# A nanobody on the helical face of a bacterial four-helix bundle

The surface this nanobody covers is mostly helical. It runs from the target's N-terminal segment, past a helix and loop in the middle of the chain, to the arginine-rich C-terminal helix. The target is a four-helix bundle protein from an Acidobacteriota bacterium, and the sequence may represent just one domain.

Target sequence: MPKNSYRDLVAWQIAMDLVDEIYRTVRAFPKDETYALSLQMRKAAMSIPCNIAEGHGRFSLRDFRHFLREARASGLELETEITIASRQRYIDVEREAILLEQTARVGQVINGLIRHLGQRLHDG

Starting nanobody: EVKLVESGGGLVQPGGSLRLSCAASGSLSILVTVGWYRQTPGKQRDLVADILVGLSTKYGDSVKGRFTISRDNTKNTVYLQMNSLKPEDTAVYYCYGSDVDSNEYWGQGTQVTVSS

The two are predicted to dock like this:
């Protein structure tokens, strides 16, 4: 059955771009963070597009909304971890602002999807 | 920015068929909802059909079973197949889309006239 792929979703695309930026950023962190903050940031970032894709693949609007909420939660975790990295001086204020803006935009797009799904589920 | 351009409207006899096309100038992927509305003079635009995130379609009550909406992302186009047309289907048909920020995009409209 041909269908629209999760790859067509802007949410997935910009979440993948965010993953790329997080991987690039944490590569410069001190080596003792490899299995600590660096790992946690990579996991939180990857979880966002993974949840979007899994939810879309369920072919149920209620299931999709559930996974979108999981993706949003991972975005909030990542936002906190970016802030932690900045407080440890692993990234400067300018880089922190860029990453937080990118993370916020991903969250906004996810929230937009959740709202559209809620409206459709409400309207029947 | 996405611009939507409809085509395929015209004059058709009752019982006939017509296929409307809506070409997008930008990527259809930025649109969460894409679909069709129609309007007769002096009335508000009514939902004909839409597709939400490629997973859910919704049809207006008066067109269920007769009209079919579809989407082709490789051609960046949305289609409305209209079968068993009736005089009351006469209207201007508008392509419509909504993005994640709830911005609305409307085409210019194409006239469909169902008459003997």
């Amino acid at each position: 059955m041909p269908k629209n792929s999760y790859r067509d979703l802007v949410a997935w695309q910009i979440a993948m771009d965010l993953v790329d930026e997080i991987y690039r950023t944490v590569r410069a962190f001190p080596k003792d963070e490899t299995y600590a903050l660096s790992l946690q940031m990579r996991k939180a970032a990857m979880s966002i597009p993974c949840n979007i894709a899994e939810g879309h693949g369920r072919f149920s609007l209620r299931d999709f909304r559930h996974f979108l909420r999981e993706a949003r939660a991972s975005g909030l975790e990542l936002e906190t971890e970016i802030t932690i990295a900045s407080r440890q001086r692993y990234i400067d204020v300018e880089r922190e602002a860029i990453l937080l803006e990118q993370t916020a935009r991903v969250g906004q797009v996810i929230n937009g999807l959740i709202r559209h799904l809620g409206q459709r589920l409400h309207d029947g | 920015e996405v611009k939507l351009v409809e085509s395929g409207g015209g004059l058709v006899q009752p019982g006939g068929s017509l296929r409307l096309s809506c070409a997008a100038s930008g990527s259809l992927s930025i649109l969460v909802t894409v679909g069709w509305y129609r309007q007769t003079p002096g009335k508000q635009r009514d939902l004909v059909a839409d597709i939400l995130v490629g997973l859910s379609t919704k049809y207006g009550d008066s067109v269920k079973g007769r009209f079919t909406i579809s989407r082709d992302n490789t051609k960046n186009t949305v289609y409305l197949q209209m079968n068993s047309l009736k005089p009351e289907d006469t209207a201007v048909y508008y392509c419509y889309g909504s993005d994640v920020d709830s911005n609305e995009y409307w085409g210019q409209g194409t006239q469909v006239t169902v008459s003997s």

Every structure and binding effect described here is inferred by computation, not observed in an experiment. Residues are numbered sequentially along each chain, without an antibody numbering scheme. All substitutions are in the nanobody, and each design is built on and compared with the current lead, initially the starting sequence.

## Around the target's N-terminal segment and middle loop

Q: Ser29 in CDR1 rests against target Asp8 and hydrogen-bonds to its backbone, while Gly54 in CDR2 only grazes target Asn4. What does Ser29→Thr/Gly54→Phe do?

A: The modelled interaction gets stronger, and this design becomes the current lead. Thr29 stays against Asp8 without the hydrogen bond, and Phe54 lies on target Ser5, Asp8 and Leu9. Nearby, Val53 loses target Leu9 and Leu55 loses target Leu61. The ring plausibly covers surface that glycine leaves bare, though the credit belongs to the pair.

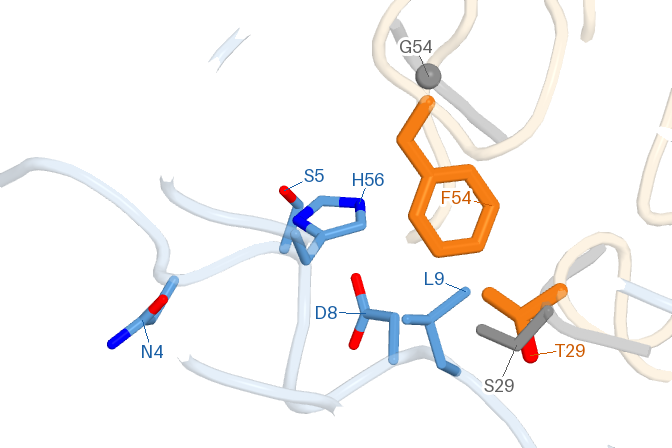
Gly54→Phe/Ser29→Thr near target Ser5, Asp8 and Leu9, with old side chains in gray, new ones in orange and target residues in blue. Dashes in these pictures mark polar contacts in a single prediction; only those that persist from model to model count as bonds in the text.

Q: Ser56 in CDR2 touches target Leu61 and hydrogen-bonds to target Arg120. Asp99 in CDR3 bonds through its backbone to target His116. How does Ser56→Met/Asp99→Asn fare?

A: It is predicted to bind worse. Met56 reaches target Phe59, Ser60 and Leu61 but gives up Arg120, while Asn99 keeps its backbone bond. Phe54 gains a backbone bond to target Asn4, but Val100 leaves target Val109 and Asp101 loses its salt bridge to target Arg105. The added packing apparently cannot repay these losses.

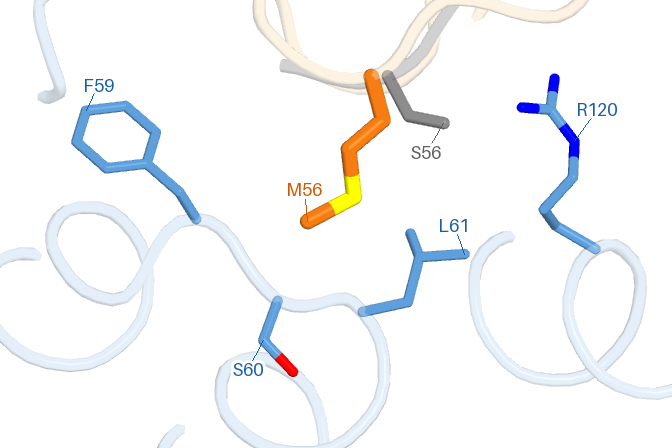
Ser56→Met with target Phe59, Ser60, Leu61 and Arg120.

## CDR2 and its neighbors near target Arg120

Q: In CDR2, Asp50 forms a salt bridge with target Arg120, which Thr57 only brushes. What follows from Asp50→Gly/Thr57→Val?

A: The design comes out far behind in the prediction, with no dependable placement on the target. Glycine cannot pair with arginine, so the missing carboxylate is a likely cause, although the valine may contribute.

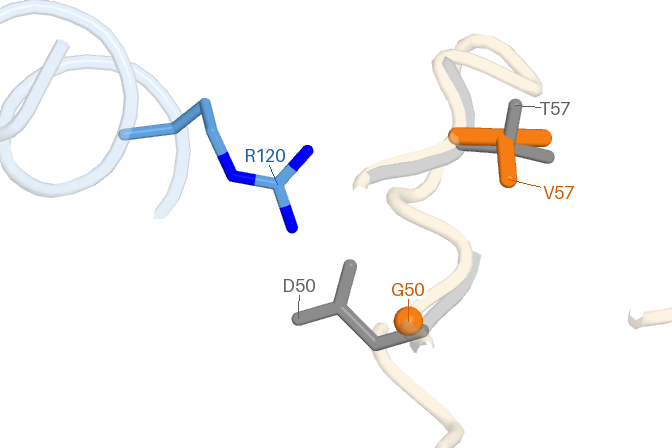
Asp50→Gly/Thr57→Val, overlaid on the earlier design's pose, beside target Arg120.

Q: Ile30 in CDR1 lightly touches target Val10, and Ser56 contacts target Leu61 and Arg120. Where does Ile30→Leu/Ser56→Lys land?

A: It is far inferior by the score, and its binding geometry is uncertain. Lysine would bring a positive charge close to Arg120, making repulsion a more obvious suspect than the modest change at position 30.

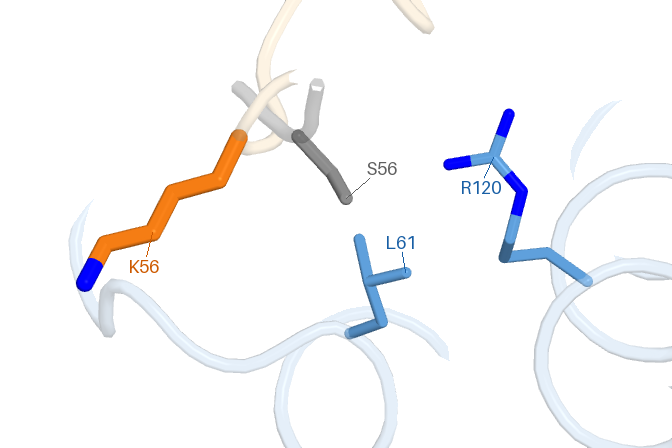
Ser56→Lys, overlaid on the earlier design's pose, with target Leu61 and Arg120.

Q: Val53 lies against target Phe64 and Leu117, with a backbone hydrogen bond to target His56. Phe54 covers target Ser5, Asp8 and Leu9. What about Val53→Gly/Phe54→Leu?

A: The modelled interaction gets much weaker. Gly53 keeps the backbone bond but loses the hydrophobic packing, and Leu54 touches only Asp8. Although Leu55 regains target Leu61, the smaller side chains probably leave too much nonpolar surface uncovered.

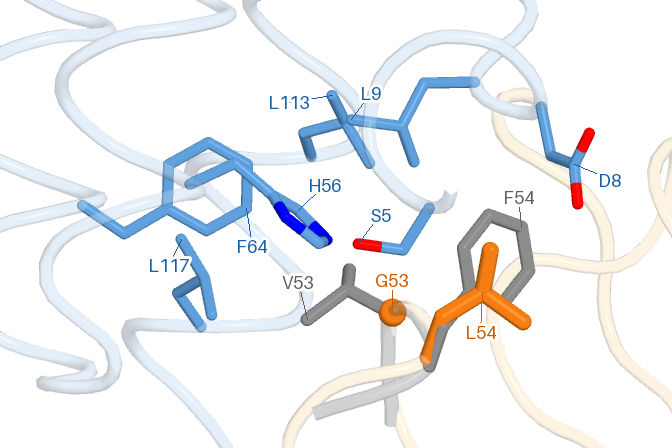
Phe54→Leu/Val53→Gly among target Ser5, Asp8, Leu9, His56, Phe64 and Leu117.

Q: Asp50 pairs with target Arg120, and Phe54 sits on the target's N-terminal segment. How does Asp50→Val/Phe54→Leu compare?

A: It is predicted to bind far worse, and no reliable complex emerges. Valine cannot form the salt bridge, and leucine lacks the ring's broad face. Either loss could matter.

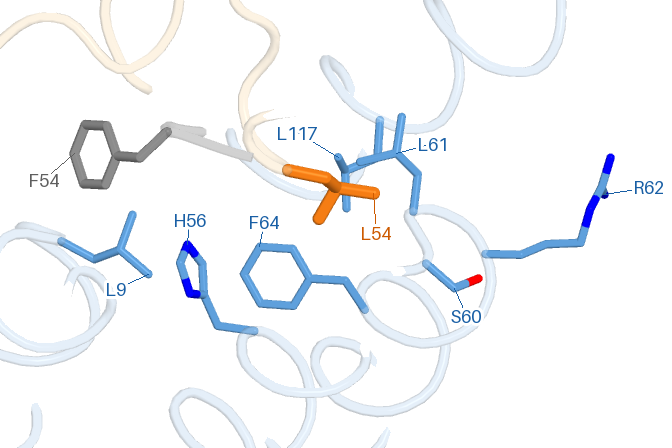
Phe54→Leu, overlaid on the earlier design's pose, near target Leu9, His56, Leu61 and Phe64.

## The CDR loops along the target's C-terminal helix

Q: In CDR3, Ser98 hydrogen-bonds to target His116. Val100 nestles against target Val109 and Leu113, and its backbone bonds to target Arg115. What happens with Ser98→Asn/Val100→Glu?

A: This pair falls far behind in the prediction, without a trustworthy pose. Glutamate would put a charge on a hydrophobic patch, where shedding water is costly. That is a plausible explanation, but the asparagine is not tested separately.

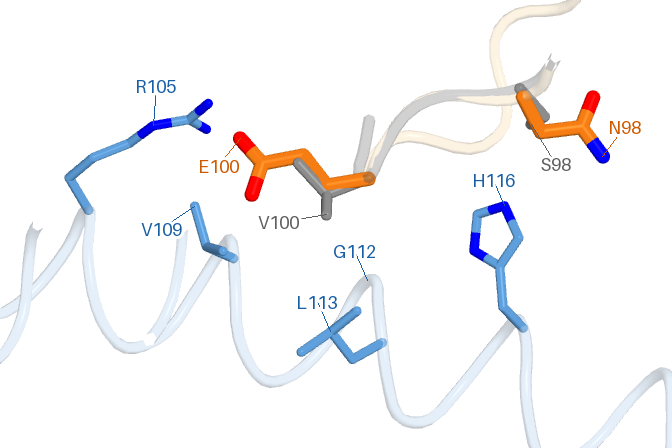
Val100→Glu/Ser98→Asn, overlaid on the earlier design's pose, with target Val109, Leu113 and His116.

Q: Leu52 in CDR2 leans on target Leu117 and Arg120, and Phe54 on target Ser5, Asp8 and Leu9. What is the effect of Leu52→Asp/Phe54→Lys?

A: Predicted binding is much worse, and the nanobody finds no convincing position. Both substitutions put charges where nonpolar side chains meet target leucines. Opposite charges lie nearby, but they apparently cannot make up for the packing at risk.

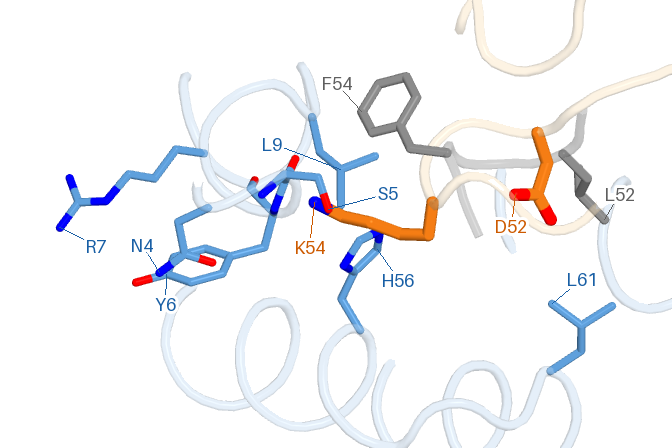
Phe54→Lys/Leu52→Asp, overlaid on the earlier design's pose, near target Ser5, Leu9, His56 and Leu61.

Q: Ile30 skims target Val10, and Ser98 hydrogen-bonds to target His116. What does Ile30→Val/Ser98→Lys bring?

A: The prediction is about level, so the current lead stays. Val30 is just as lightly engaged, and Lys98 rests against His116 in place of the hydrogen bond. Val100 adds contact with target Gly112 and a backbone bond to His116. The serine's bond therefore seems replaceable.

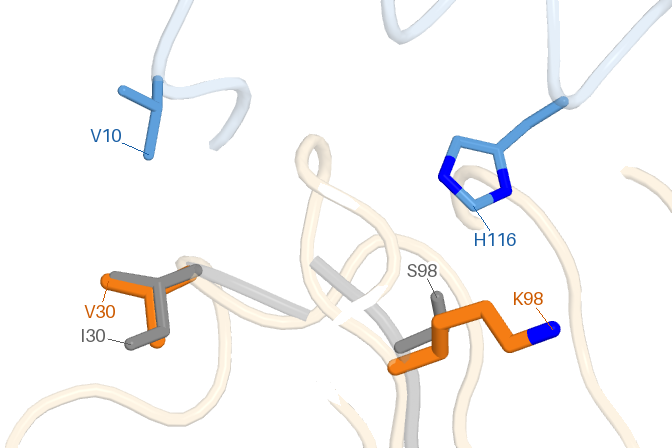
Ser98→Lys/Ile30→Val with target Val10 and His116.

Q: Starting again from Asp50 bridged to target Arg120 and Phe54 on target Ser5, Asp8 and Leu9, how does Asp50→Tyr/Phe54→Val do?

A: By the score it is far inferior, with no credible binding arrangement. Tyrosine adds bulk and removes the charge, while valine has little reach. Every replacement at either position has fared badly, which suggests that both matter, though none is made alone.

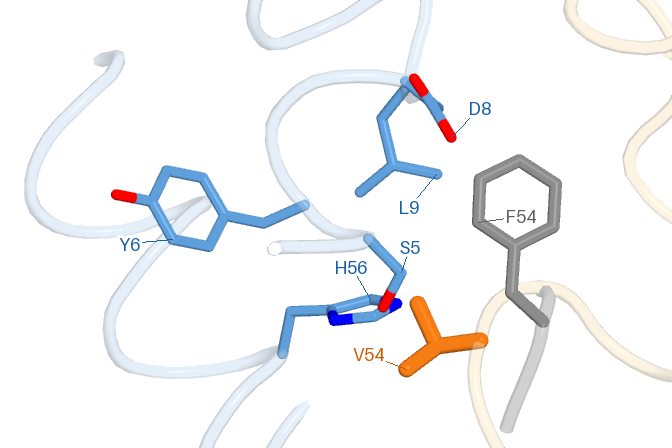
Phe54→Val, overlaid on the earlier design's pose, with target Ser5, Asp8, Leu9 and His56.

Q: In CDR1, Thr29 touches target Asp8, and Val32 fits against target Leu113 and His116. What comes of Thr29→His/Val32→Phe?

A: The modelled interaction becomes far weaker, and the pose is unreliable. Both new side chains are rings replacing compact groups, so crowding is a reasonable guess, particularly where position 32 faces the helix.

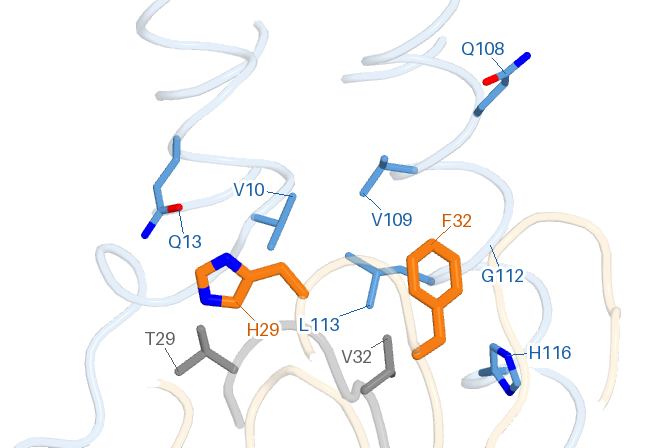
Val32→Phe/Thr29→His near target Val10, Val109, Gly112, Leu113 and His116.

Q: Leu52 contacts target Leu117 and Arg120, while Ser102 in CDR3 hardly reaches target Arg115. Where does Leu52→Tyr/Ser102→Gly stand?

A: It comes out far behind, and the prediction cannot settle how it binds. Tyrosine may be too large or too polar for leucine's place. Glycine could also loosen CDR3, so the cause remains open.

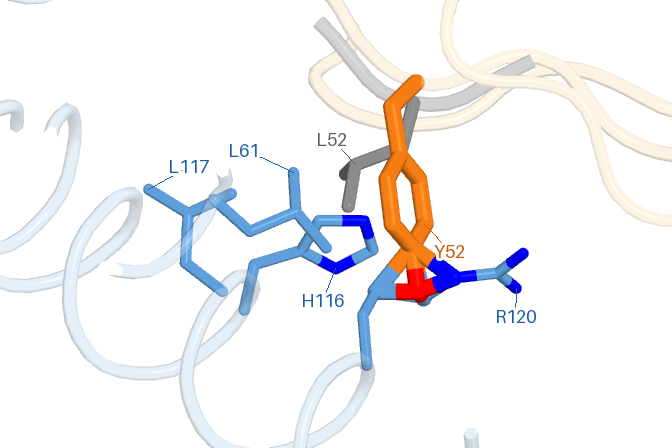
Leu52→Tyr with target Leu61, His116, Leu117 and Arg120.

Q: Ser56 touches target Leu61 and hydrogen-bonds to target Arg120, and Ser102 sits at the fringe of target Arg115. What does Ser56→Asp/Ser102→Asp change?

A: The design is predicted to bind better and takes over as the current lead. Asp56 keeps Leu61 and engages Arg120 through a salt bridge and a backbone hydrogen bond. Asp102 forms a salt bridge with Arg115. Charge complementarity is the likely reason, and it fits the poorer designs with methionine or lysine at 56, although each aspartate's share is unknown.

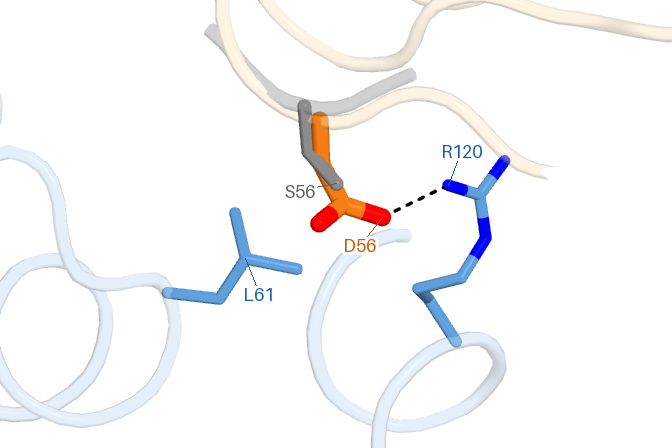
Ser56→Asp with target Leu61 and Arg120.

## CDR1 and CDR2 around target His116 and Leu61

Q: Leu31 makes no consistent contact with the target, while Val32 meets target Leu113 and His116. How does Leu31→Phe/Val32→His turn out?

A: Its predicted binding is far worse. Phe31 remains unengaged, and His32 touches target Gly112, Leu113 and His116. Val53 loses target Leu117, and Val100 loses target Leu113 and its backbone bond to target Arg115. Lys58 ends up near the like charge of target Arg120. Leu55 picks up target Phe64 and Val100 picks up target Val10, but the larger residue at 32 may be pushing its neighbors out of better positions.

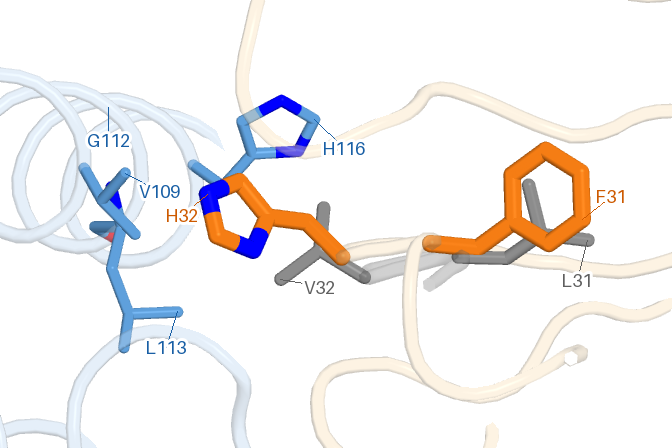
Val32→His/Leu31→Phe with target Val109, Gly112, Leu113 and His116.

Q: Val32 lies on target Leu113 and His116, and Leu55 in CDR2 on target His56 and Phe59. What results from Val32→Ala/Leu55→Phe?

A: It comes out ahead in the prediction and is the new current lead. Ala32 keeps only His116, to which the neighboring Thr33 now hydrogen-bonds. Phe55 spreads across target His56, Phe59, Ser60 and Leu61. The ring probably covers this loop more fully, while alanine may let CDR1 settle against the helix. The two effects cannot be separated here.

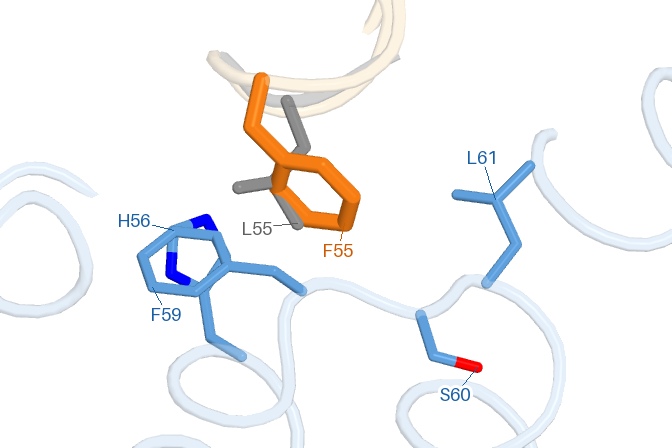
Leu55→Phe with target His56, Phe59, Ser60 and Leu61.

Q: Thr33 hydrogen-bonds to target His116, and Leu52 now sits among target Leu61, His116, Leu117 and Arg120. What does Thr33→His/Leu52→Tyr do?

A: The modelled interaction gets much weaker, with no well-defined complex. Both substitutions add bulk around His116. Tyr52 again appears in a poor design, consistent with limited room, though histidine could also disrupt the bond Thr33 makes.

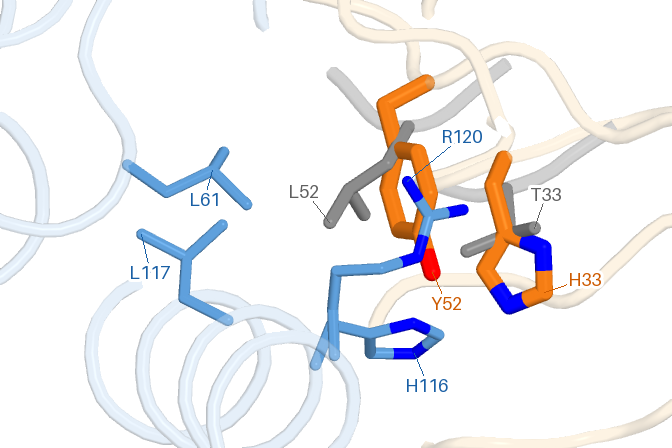
Leu52→Tyr/Thr33→His, overlaid on the earlier design's pose, with target Leu61, His116, Leu117 and Arg120.

## What this surface asks of a binder

The best design overall carries Ser29→Thr/Val32→Ala/Gly54→Phe/Leu55→Phe/Ser56→Asp/Ser102→Asp. It is predicted to bind far better than the starting nanobody, and its interface is modelled with confidence.

Final nanobody: EVKLVESGGGLVQPGGSLRLSCAASGSLTILATVGWYRQTPGKQRDLVADILVFFDTKYGDSVKGRFTISRDNTKNTVYLQMNSLKPEDTAVYYCYGSDVDDNEYWGQGTQVTVSS

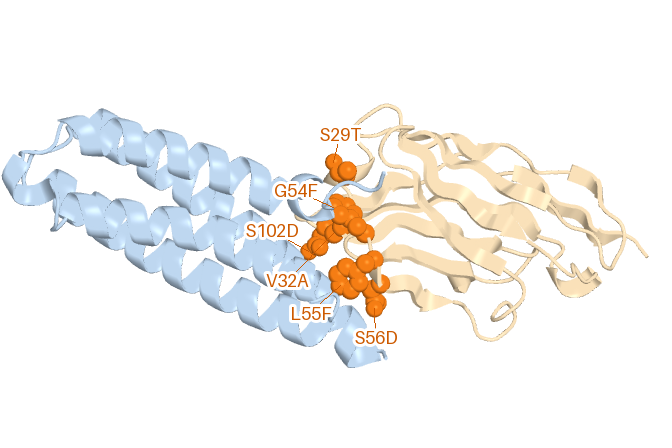
The whole final complex, with the target in pale blue, the nanobody in pale orange and side chains that differ from the start as orange spheres.

The predictions favor a nonpolar center with acidic residues around it. In CDR2, Leu52 and Val53 cover the patch formed by target Leu61, Phe64 and Leu117. Aromatic rings at 54 and 55 extend the coverage to the target's N-terminal segment and middle loop. In CDR3, Val100 supplies a compact hydrophobic group for target Val109 and Leu113.

Along the C-terminal helix, the favored design pairs Asp50 and Asp56 with target Arg120, Asp101 with target Arg105, and Asp102 with target Arg115. Small side chains suit CDR1, with Thr29 at target Asp8 and with Ala32 and Thr33 at target His116. Positions 30 and 98 tolerate at least valine and lysine together.

Because the substitutions come in pairs, the cautions are inferences too. The predictions argue against removing the acid at 50, placing a positive charge at 56, shrinking the side chains at 53 and 54, putting rings at 32, 33 or 52, and introducing charges at the hydrophobic positions 52, 54 and 100.